Trigger factor is a bacterial chaperone that helps newly made proteins fold. The target here was a sequence assigned to it, possibly a single domain, and the binder was an antibody Fv.

Target sequence: MQIIDEEVKKTLEIFKVLELKPAQTKEHVEKLKNVLLMDMVAEAFAEKGQMVENASFTQDDIEDFLTDNYDEAEIAEILSRVSRDVVVEYFSKTLKGASDDVIERVNAILTSKFE

Starting heavy-chain and light-chain variable domains: VH: EVQLVESGGGLVQPGGSLRLSCAASGFDLGLFPMHWVRQAPGKGLEWVASISVSEGSTYYADSVKGRFTISADTSKNTAYLQMNSLRAEDTAVYYCARSRGRSSPSSLYYWGQGTLVTVSS VL: DIQMTQSPSSLSASVGDRVTITCRASQSLVFGYAWYQQKPGKAPKLLIYSTHFLASGVPSRFSGSRSGTDFTLTISSLQPEDFATYYCQQLDDSGTFTFGQGTKVEIK

Predicted starting complex, target first:
Amino acid sequence: MQIIDEEVKKTLEIFKVLELKPAQTKEHVEKLKNVLLMDMVAEAFAEKGQMVENASFTQDDIEDFLTDNYDEAEIAEILSRVSRDVVVEYFSKTLKGASDDVIERVNAILTSKFE
Amino acid sequence: EVQLVESGGGLVQPGGSLRLSCAASGFDLGLFPMHWVRQAPGKGLEWVASISVSEGSTYYADSVKGRFTISADTSKNTAYLQMNSLRAEDTAVYYCARSRGRSSPSSLYYWGQGTLVTVSS
Amino acid sequence: DIQMTQSPSSLSASVGDRVTITCRASQSLVFGYAWYQQKPGKAPKLLIYSTHFLASGVPSRFSGSRSGTDFTLTISSLQPEDFATYYCQQLDDSGTFTFGQGTKVEIK
């Protein structure tokens, strides 16, 4: 699903602030995508009142559920809410122990990209 | 629609026990961190305990550690707070709350209306 | 082991006033502040999470900011419906929470 990939791409500027190598950046991007997919499932199933008994859905399963149950505007709204939470939490953990300067620069990017 | 309904509050003597329930609807309790927050009459908010079923973790405030146990039954979509060795200072309205998102355990967006626990001899 | 000191404990203000409430943490936090509003007899309501993001449906007159270990809630133009008690809240990195002591805002 291209919408999820494009949402994760907003974080690339943060990885430049962290001065990571391309391989490290790729690893973080894949972790973020996986967390984002899982949280999209949790939110989207909750809004339809469905219970989730298994947290090991494939990406195709998640995309099929979303497109079967929501229009594009609804998917974008859910993605916007979920991605802000995922990205903020991901970087709060990743930046543990970082300098105040790095934290402030990352926070500015998050405010600009995920509002 | 996300809803949280607490129950099980009441009057109990010091040293007694009580079990609170938080019935959840509109989401899978197994996927979102759940919390208990209490408020003594005329006082501020105090976090009590948290559970993440998906991570298999529980956390407790120092004031209740060893006396209170948080748990969940995903088949009933219900969280519980078992309160043992109750003291007068445990008197409060107890709220259950759900985090805003699965990855955002610190922002408590959904709240129940609370259940009153009175510990008095 | 993060301590939170919220100030002031209470204030009185008129409709239209700018109101500022401050929380001070005992150590620097990455994004770990939220603000809640509570009216008498009601559960708390999330206003701001992760220092400055507004929760859904919260009016733009509310804002949050950070300076070092100081976190601030500002109401740019106080409205009658804003009289309430406000709490700051943080998550320490061990998964535990601490709330500030609360600030009661009274409308003159």

The site was largely helical, mixing acidic and hydrophobic side chains. At the start, the heavy chain lay against target Asp39, Ala42, Asp85 and the loop around Val52, while the light chain covered much of the stretch from target Arg84 to Thr111. Residues are numbered sequentially along each chain, not by an antibody scheme. All structures and binding outcomes below were computed, and none was measured.

## Mutant 1

With heavy-chain L31T and G101F and light-chain D93S, binding was predicted to weaken. Heavy-chain Leu31 had packed against target Ala42 and Val52, and light-chain Asp93 had formed a salt bridge with target Lys96. Heavy-chain Gly101 had made no stable contact. The mutant could not be placed reliably on the target, so lost hydrophobic surface, lost charge and added bulk all remained possible causes. The starting design was kept.

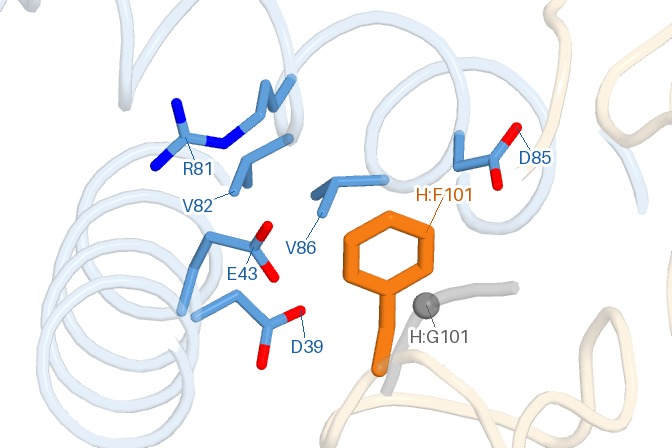
Heavy-chain G101F is shown near target Asp39, Val82 and Asp85, with the old side chain in gray, the new one in orange and target residues in blue. Only one of the repeated predictions is pictured each time, with dashes for its possible hydrogen bonds; the text counts only contacts that most of the models share.

## Mutant 2

If the binder acquired heavy-chain G26W and light-chain F31Y, the complex was expected to be less stable. Heavy-chain Gly26 had only grazed target Ala46, whereas light-chain Phe31 had rested on target Val88, Ser92, Asn107 and Leu110. A hydroxyl might be costly in that partly nonpolar patch, but no dependable pose emerged, and the large tryptophan could equally have been responsible. Neither substitution was retained.

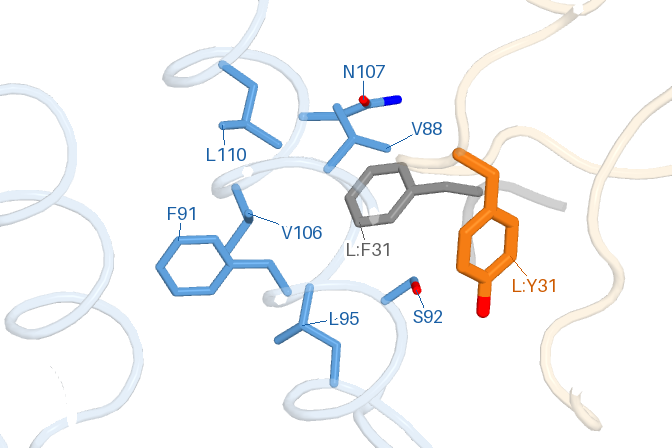
Light-chain F31Y is shown with target Val88, Ser92, Asn107 and Leu110.

## Mutant 3

Predicted binding by the heavy-chain G30I mutant surpassed that of the starting design. The glycine had lacked a steady contact, and the isoleucine just brushed target Val52. Elsewhere, light-chain Ser50 gained a hydrogen bond to target Glu89, and light-chain Phe53 left target Glu115. So light a touch hardly explains the gain, although a branched side chain may have stiffened CDR-H1. G30I was carried forward.

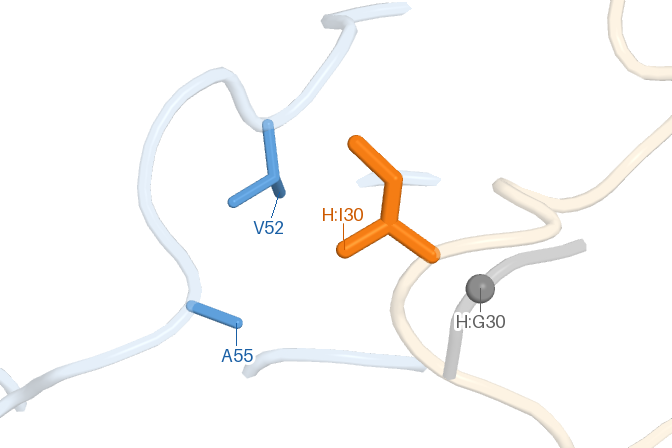
Heavy-chain G30I is shown beside target Val52 and Ala55.

## Mutant 4

The computed effect of heavy-chain G101D on binding was strongly detrimental. Gly101 had been in marginal contact with target Asp39, and the mutant yielded no trustworthy pose. Any side chain here may crowd the interface or disturb a backbone shape that glycine permits. A carboxylate near target Asp39 and Asp85 could add repulsion as well. The glycine stayed.

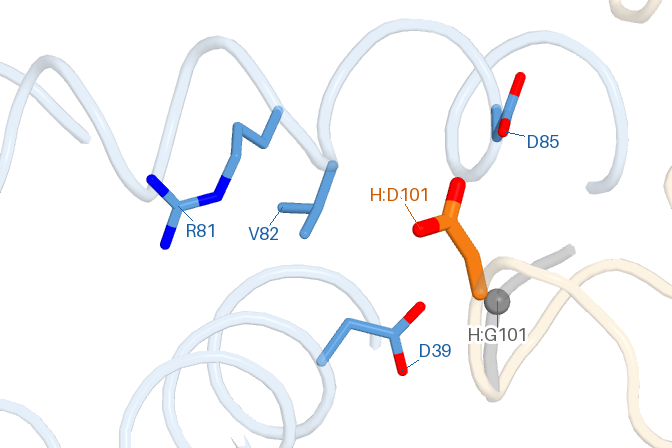
Heavy-chain G101D is shown among target Asp39, Arg81, Val82 and Asp85.

## Mutant 5

Versus the best design so far, the mutant with heavy-chain D28T and R102P and light-chain F53Y was predicted to bind far better. Heavy-chain Asp28 had packed on target Met51 and hydrogen-bonded to the Val52 backbone; threonine packed on Val52 and bonded to the Gln50 backbone instead. Heavy-chain Pro102 kept the arginine's packing on target Met38 and Ala42 and added Asp39. Light-chain Tyr53 lay against target Arg84, whereas the phenylalanine had touched Val88 and Leu110.

Heavy-chain Ser103 also gained packing and a hydrogen bond at target Val35, while light-chain Ser50 lost its bond to Glu89. Proline may have held CDR-H3 in a useful shape, but the individual contributions could not be separated. All three substitutions were adopted.

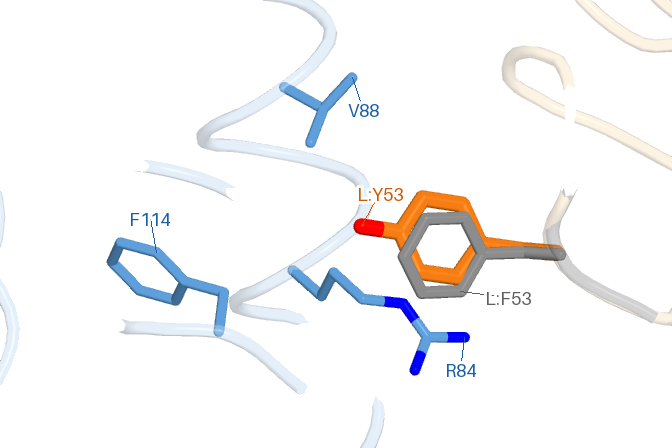
Light-chain F53Y is shown with target Arg84, Val88 and Phe114, the old binder being laid onto the new pose.

## Mutant 6

With light-chain F31M, S50Y and D93S, modelled binding weakened. Met31 preserved much of the phenylalanine's packing and made a backbone hydrogen bond to target Asn107, but lost Ser92. Tyr50 replaced a glancing contact with hydrogen bonds to target Asp85 and Glu89 and packing that included Val88. Ser93 still touched target Lys96, without the salt bridge.

The pose shifted, and heavy-chain Ile30, Leu31 and Phe32 lost contacts with target Asn54, Phe45 and Ala42, respectively. Local gains under one chain may thus have been paid for under the other. The mutant was set aside.

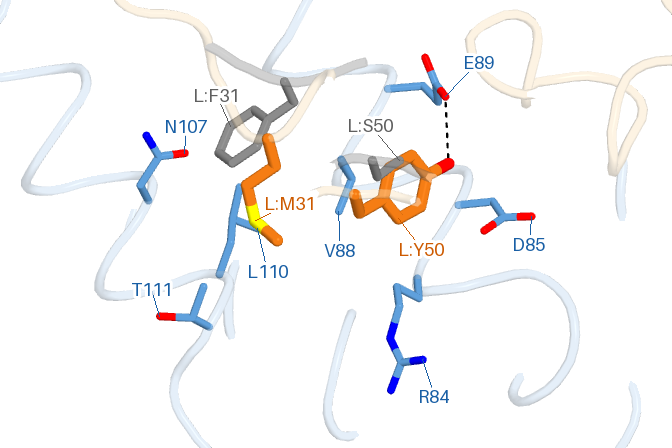
Light-chain F31M and S50Y are shown with target Asp85, Val88, Glu89, Asn107 and Leu110.

## Mutant 7

Assuming the binder acquired heavy-chain L31D and S54A, a less stable complex was predicted. Leu31 had packed against target Ala42, Phe45, Ala55 and Phe57, a hydrophobic patch poorly suited to a charge. Aspartate instead hydrogen-bonded to the backbone of target Asn54 and Ala55, and Ala54 lost the serine's faint contact with target Ala55. The binder moved, pulling light-chain Val30 off target Leu95 and Ile103. The new polar contacts apparently did not compensate, and both substitutions were dropped.

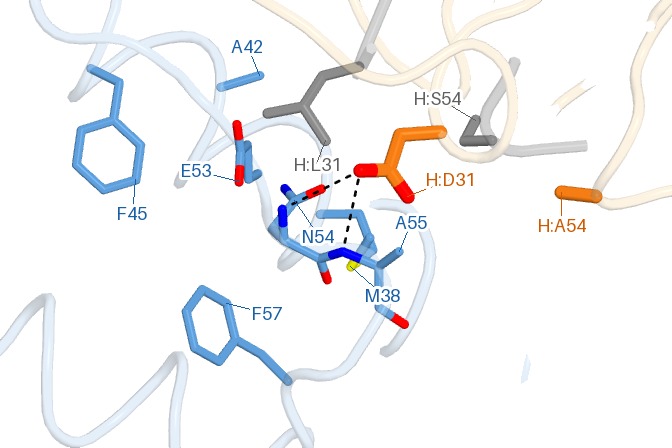
Heavy-chain L31D and S54A are shown with target Ala42, Phe45, Asn54, Ala55 and Phe57.

## Mutant 8

Computed binding by the mutant carrying heavy-chain S103Y and light-chain G32I exceeded that of the best design so far. Heavy-chain Ser103 had packed on target Val35 and Val86 and hydrogen-bonded to Asp39 and the Val35 backbone. Tyrosine packed on Val35 and Met38 and kept only the bond from its own backbone to Asp39, to which heavy-chain Ser104 now also bonded.

Light-chain position 32 made no steady contact before or after, and its neighbor Phe31 lost packing on target Asn107 and Leu110. The tyrosine ring plausibly suited its nonpolar partners, though an indirect benefit from isoleucine could not be excluded. Both substitutions were carried forward.

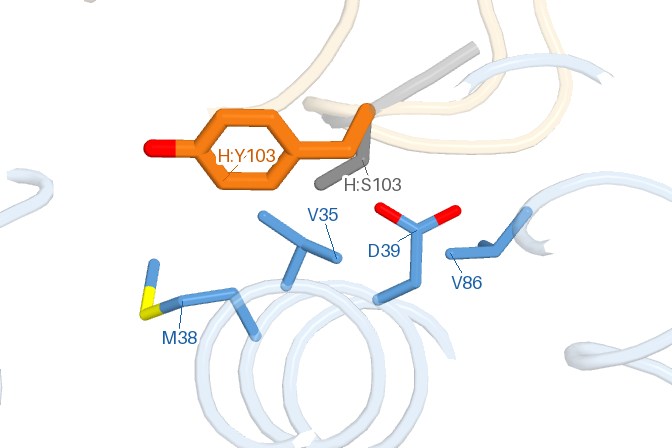
Heavy-chain S103Y is shown with target Val35, Met38, Asp39 and Val86.

## Mutant 9

The predicted effect of heavy-chain G101L with light-chain F31N was severely detrimental. Where glycine had only skimmed target Asp39, leucine packed against Asp39, Val82 and Asp85. Light-chain Asn31 retained the backbone hydrogen bond to target Asn107. However, heavy-chain Thr28 and Ile30 lost their hold on target Val52 and Asn54. Since an uncharged residue at position 101 also accompanied a large loss, room or backbone shape seemed a better general explanation than charge, although F31N may have contributed. Neither was kept.

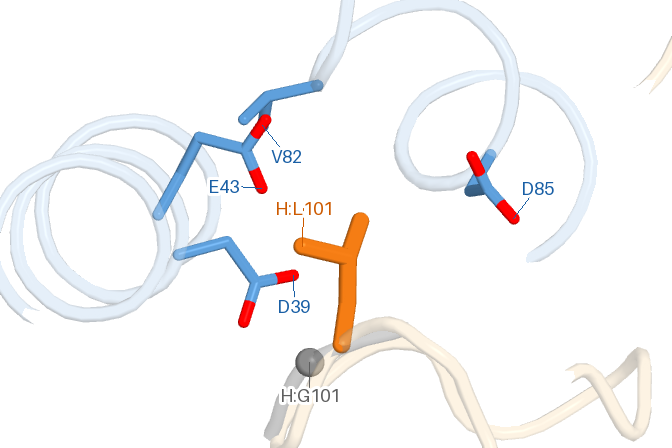
Heavy-chain G101L is shown with target Asp39, Glu43, Val82 and Asp85.

## Mutant 10

Versus the best design so far, light-chain F31V, S50L and Y53N together were expected to bind worse. Val31 lost the backbone hydrogen bond to target Asn107, as did light-chain Leu29. Ser50 had bonded to target Asp85 and the Arg84 backbone, whereas leucine merely packed on Asp85, Val88 and Glu89. Asn53 bonded to target Arg84 but gave up the tyrosine's packing there and its hydrogen bond to Glu7. The net loss of polar contacts probably mattered, and the mutant was not pursued.

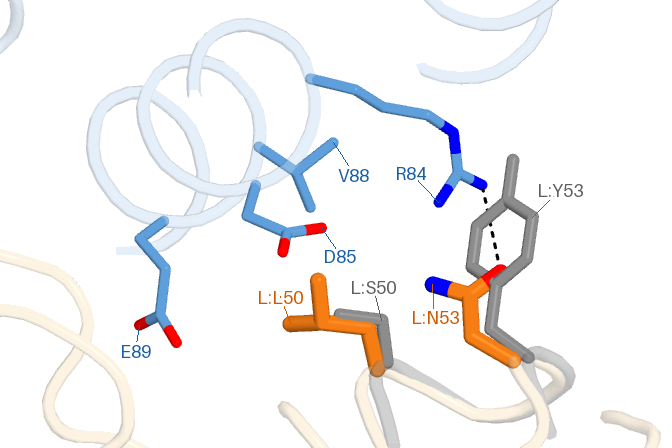
Light-chain S50L and Y53N are shown with target Arg84, Asp85, Val88 and Glu89, the old binder being laid onto the new pose.

## Mutant 11

With heavy-chain R100H and light-chain H52Q, predicted binding held roughly steady. Heavy-chain Arg100 had formed salt bridges with target Glu43 and Asp85 but also lay close to the like charge of Arg81. Histidine made only a hydrogen bond to Asp85, so relief from repulsion may have offset the lost attraction. Light-chain Gln52 barely reached target Thr111, on which the histidine had packed. The best design so far remained unchanged.

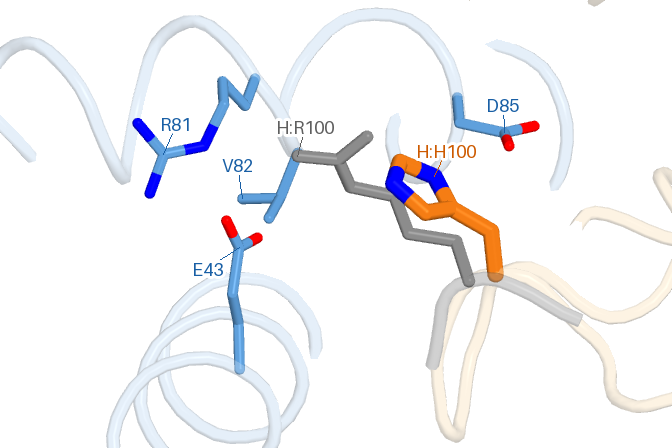
Heavy-chain R100H is shown with target Glu43, Arg81 and Asp85.

## Mutant 12

If the binder acquired heavy-chain T28I, L31F and G101F, the modelled complex became far less stable. Ile28 packed along target Met51, Val52 and Glu53 but lacked threonine's hydrogen bond to the Val52 backbone. Phe31 touched target Ala55 and Phe57, leaving Ala42 and Val52. Phe101 went beyond glycine's slight contact with target Asp39 to pack on Val82, Asp85 and Val86 too. The pose shifted, and heavy-chain Ser104 and Ser106 lost contacts with target Asp85 and Glu89. The added bulk may have displaced the binder, and all three substitutions were discarded.

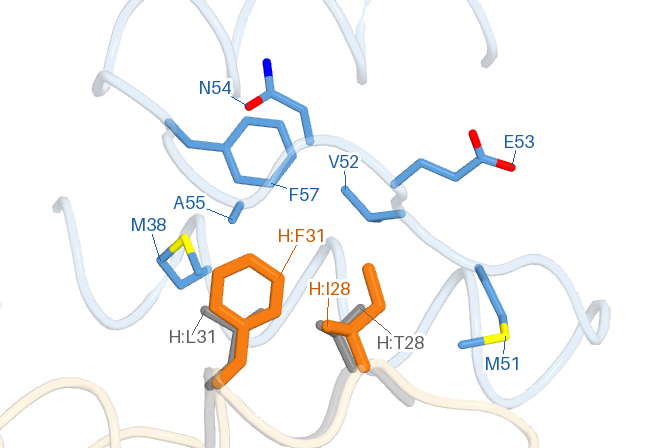
Heavy-chain L31F and T28I are shown with target Met51, Val52, Glu53, Ala55 and Phe57, the old binder being laid onto the new pose.

## Mutant 13

Predicted binding by the mutant with heavy-chain Y103R and light-chain S50H and D93L trailed far behind that of the best design so far. Heavy-chain Arg103 formed salt bridges with target Asp39 and Glu89 but lost tyrosine's packing on Met38 and backbone bond to Asp39. Light-chain His50 kept the bond to target Asp85 but not that to the Arg84 backbone, and light-chain Leu93 left target Lys96 for Ser92 and Lys93. Heavy-chain Thr28 and Ser104 also lost hydrogen bonds. The salt bridges evidently could not offset these changes, and none of the substitutions was retained.

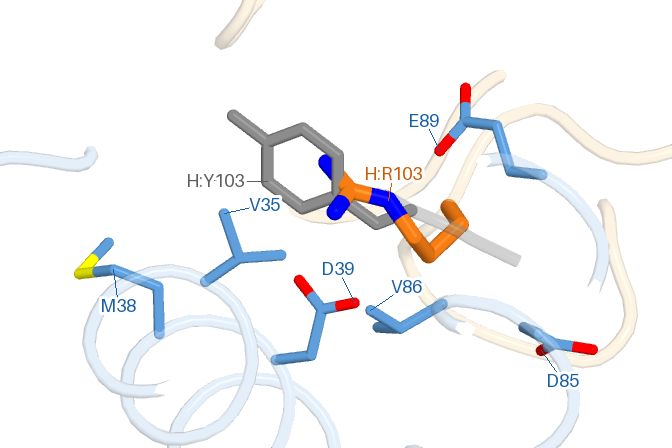
Heavy-chain Y103R is shown with target Val35, Met38, Asp39, Val86 and Glu89.

## Mutant 14

The computed effect of heavy-chain G101Y and S107G with light-chain S50N was highly unfavorable. Heavy-chain Gly101 and Ser107 had lightly touched target Asp39 and Asp85, respectively, and light-chain Ser50 had bonded to Arg84 and Asp85. No reliable pose was obtained, so the cause remained uncertain, though the result agreed with the other replacements of Gly101. The mutant was set aside.

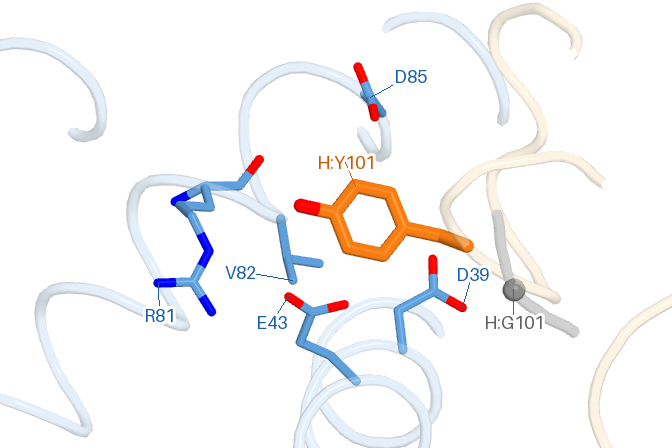
Heavy-chain G101Y is shown among target Asp39, Glu43, Arg81, Val82 and Asp85.

## What the predictions favored

Mutant 8 was the best design overall, with a confidently modelled interface and far better predicted binding than the start. It carried heavy-chain D28T, G30I, R102P and S103Y and light-chain G32I and F53Y.

Final sequences: VH: EVQLVESGGGLVQPGGSLRLSCAASGFTLILFPMHWVRQAPGKGLEWVASISVSEGSTYYADSVKGRFTISADTSKNTAYLQMNSLRAEDTAVYYCARSRGPYSPSSLYYWGQGTLVTVSS VL: DIQMTQSPSSLSASVGDRVTITCRASQSLVFIYAWYQQKPGKAPKLLIYSTHYLASGVPSRFSGSRSGTDFTLTISSLQPEDFATYYCQQLDDSGTFTFGQGTKVEIK

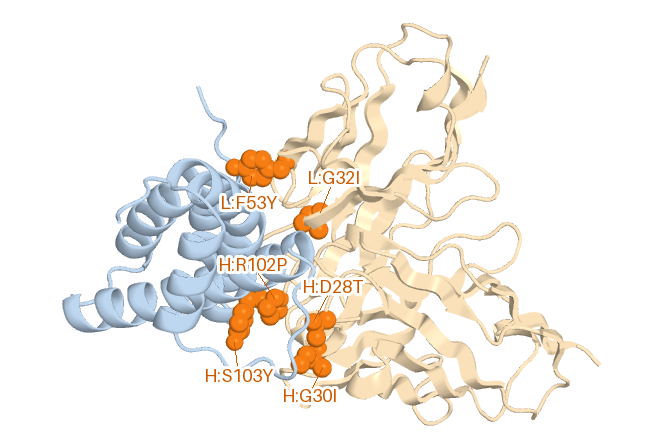
The final complex is shown with the target in pale blue, the binder in pale orange and side chains that differ from the start as orange spheres.

In CDR-H3, the predictions favored glycine at 101, followed by proline and tyrosine packing around target Val35, Met38 and Ala42, with serines bonding to Asp39 and Glu89. In CDR-H1, they favored a small hydrogen-bonding residue at 28 and aliphatic residues at 30 and 31, against the target's Val52 loop. The preferred light chain placed Val30 on target Leu95 and Ile103, Phe31 by Asn107, a small hydroxyl at 50 by Asp85, and tyrosine at 53 against Arg84 and Glu7. The salt bridges of heavy-chain Arg100 appeared dispensable.

The predictions argued most clearly against a side chain at heavy-chain 101. Replacements of heavy-chain Leu31 and light-chain Phe31, Ser50 and Asp93 also always accompanied weaker predicted binding, though none was tested alone. Across the site, the models disfavored added bulk or charge that came at the expense of existing packing and hydrogen bonds.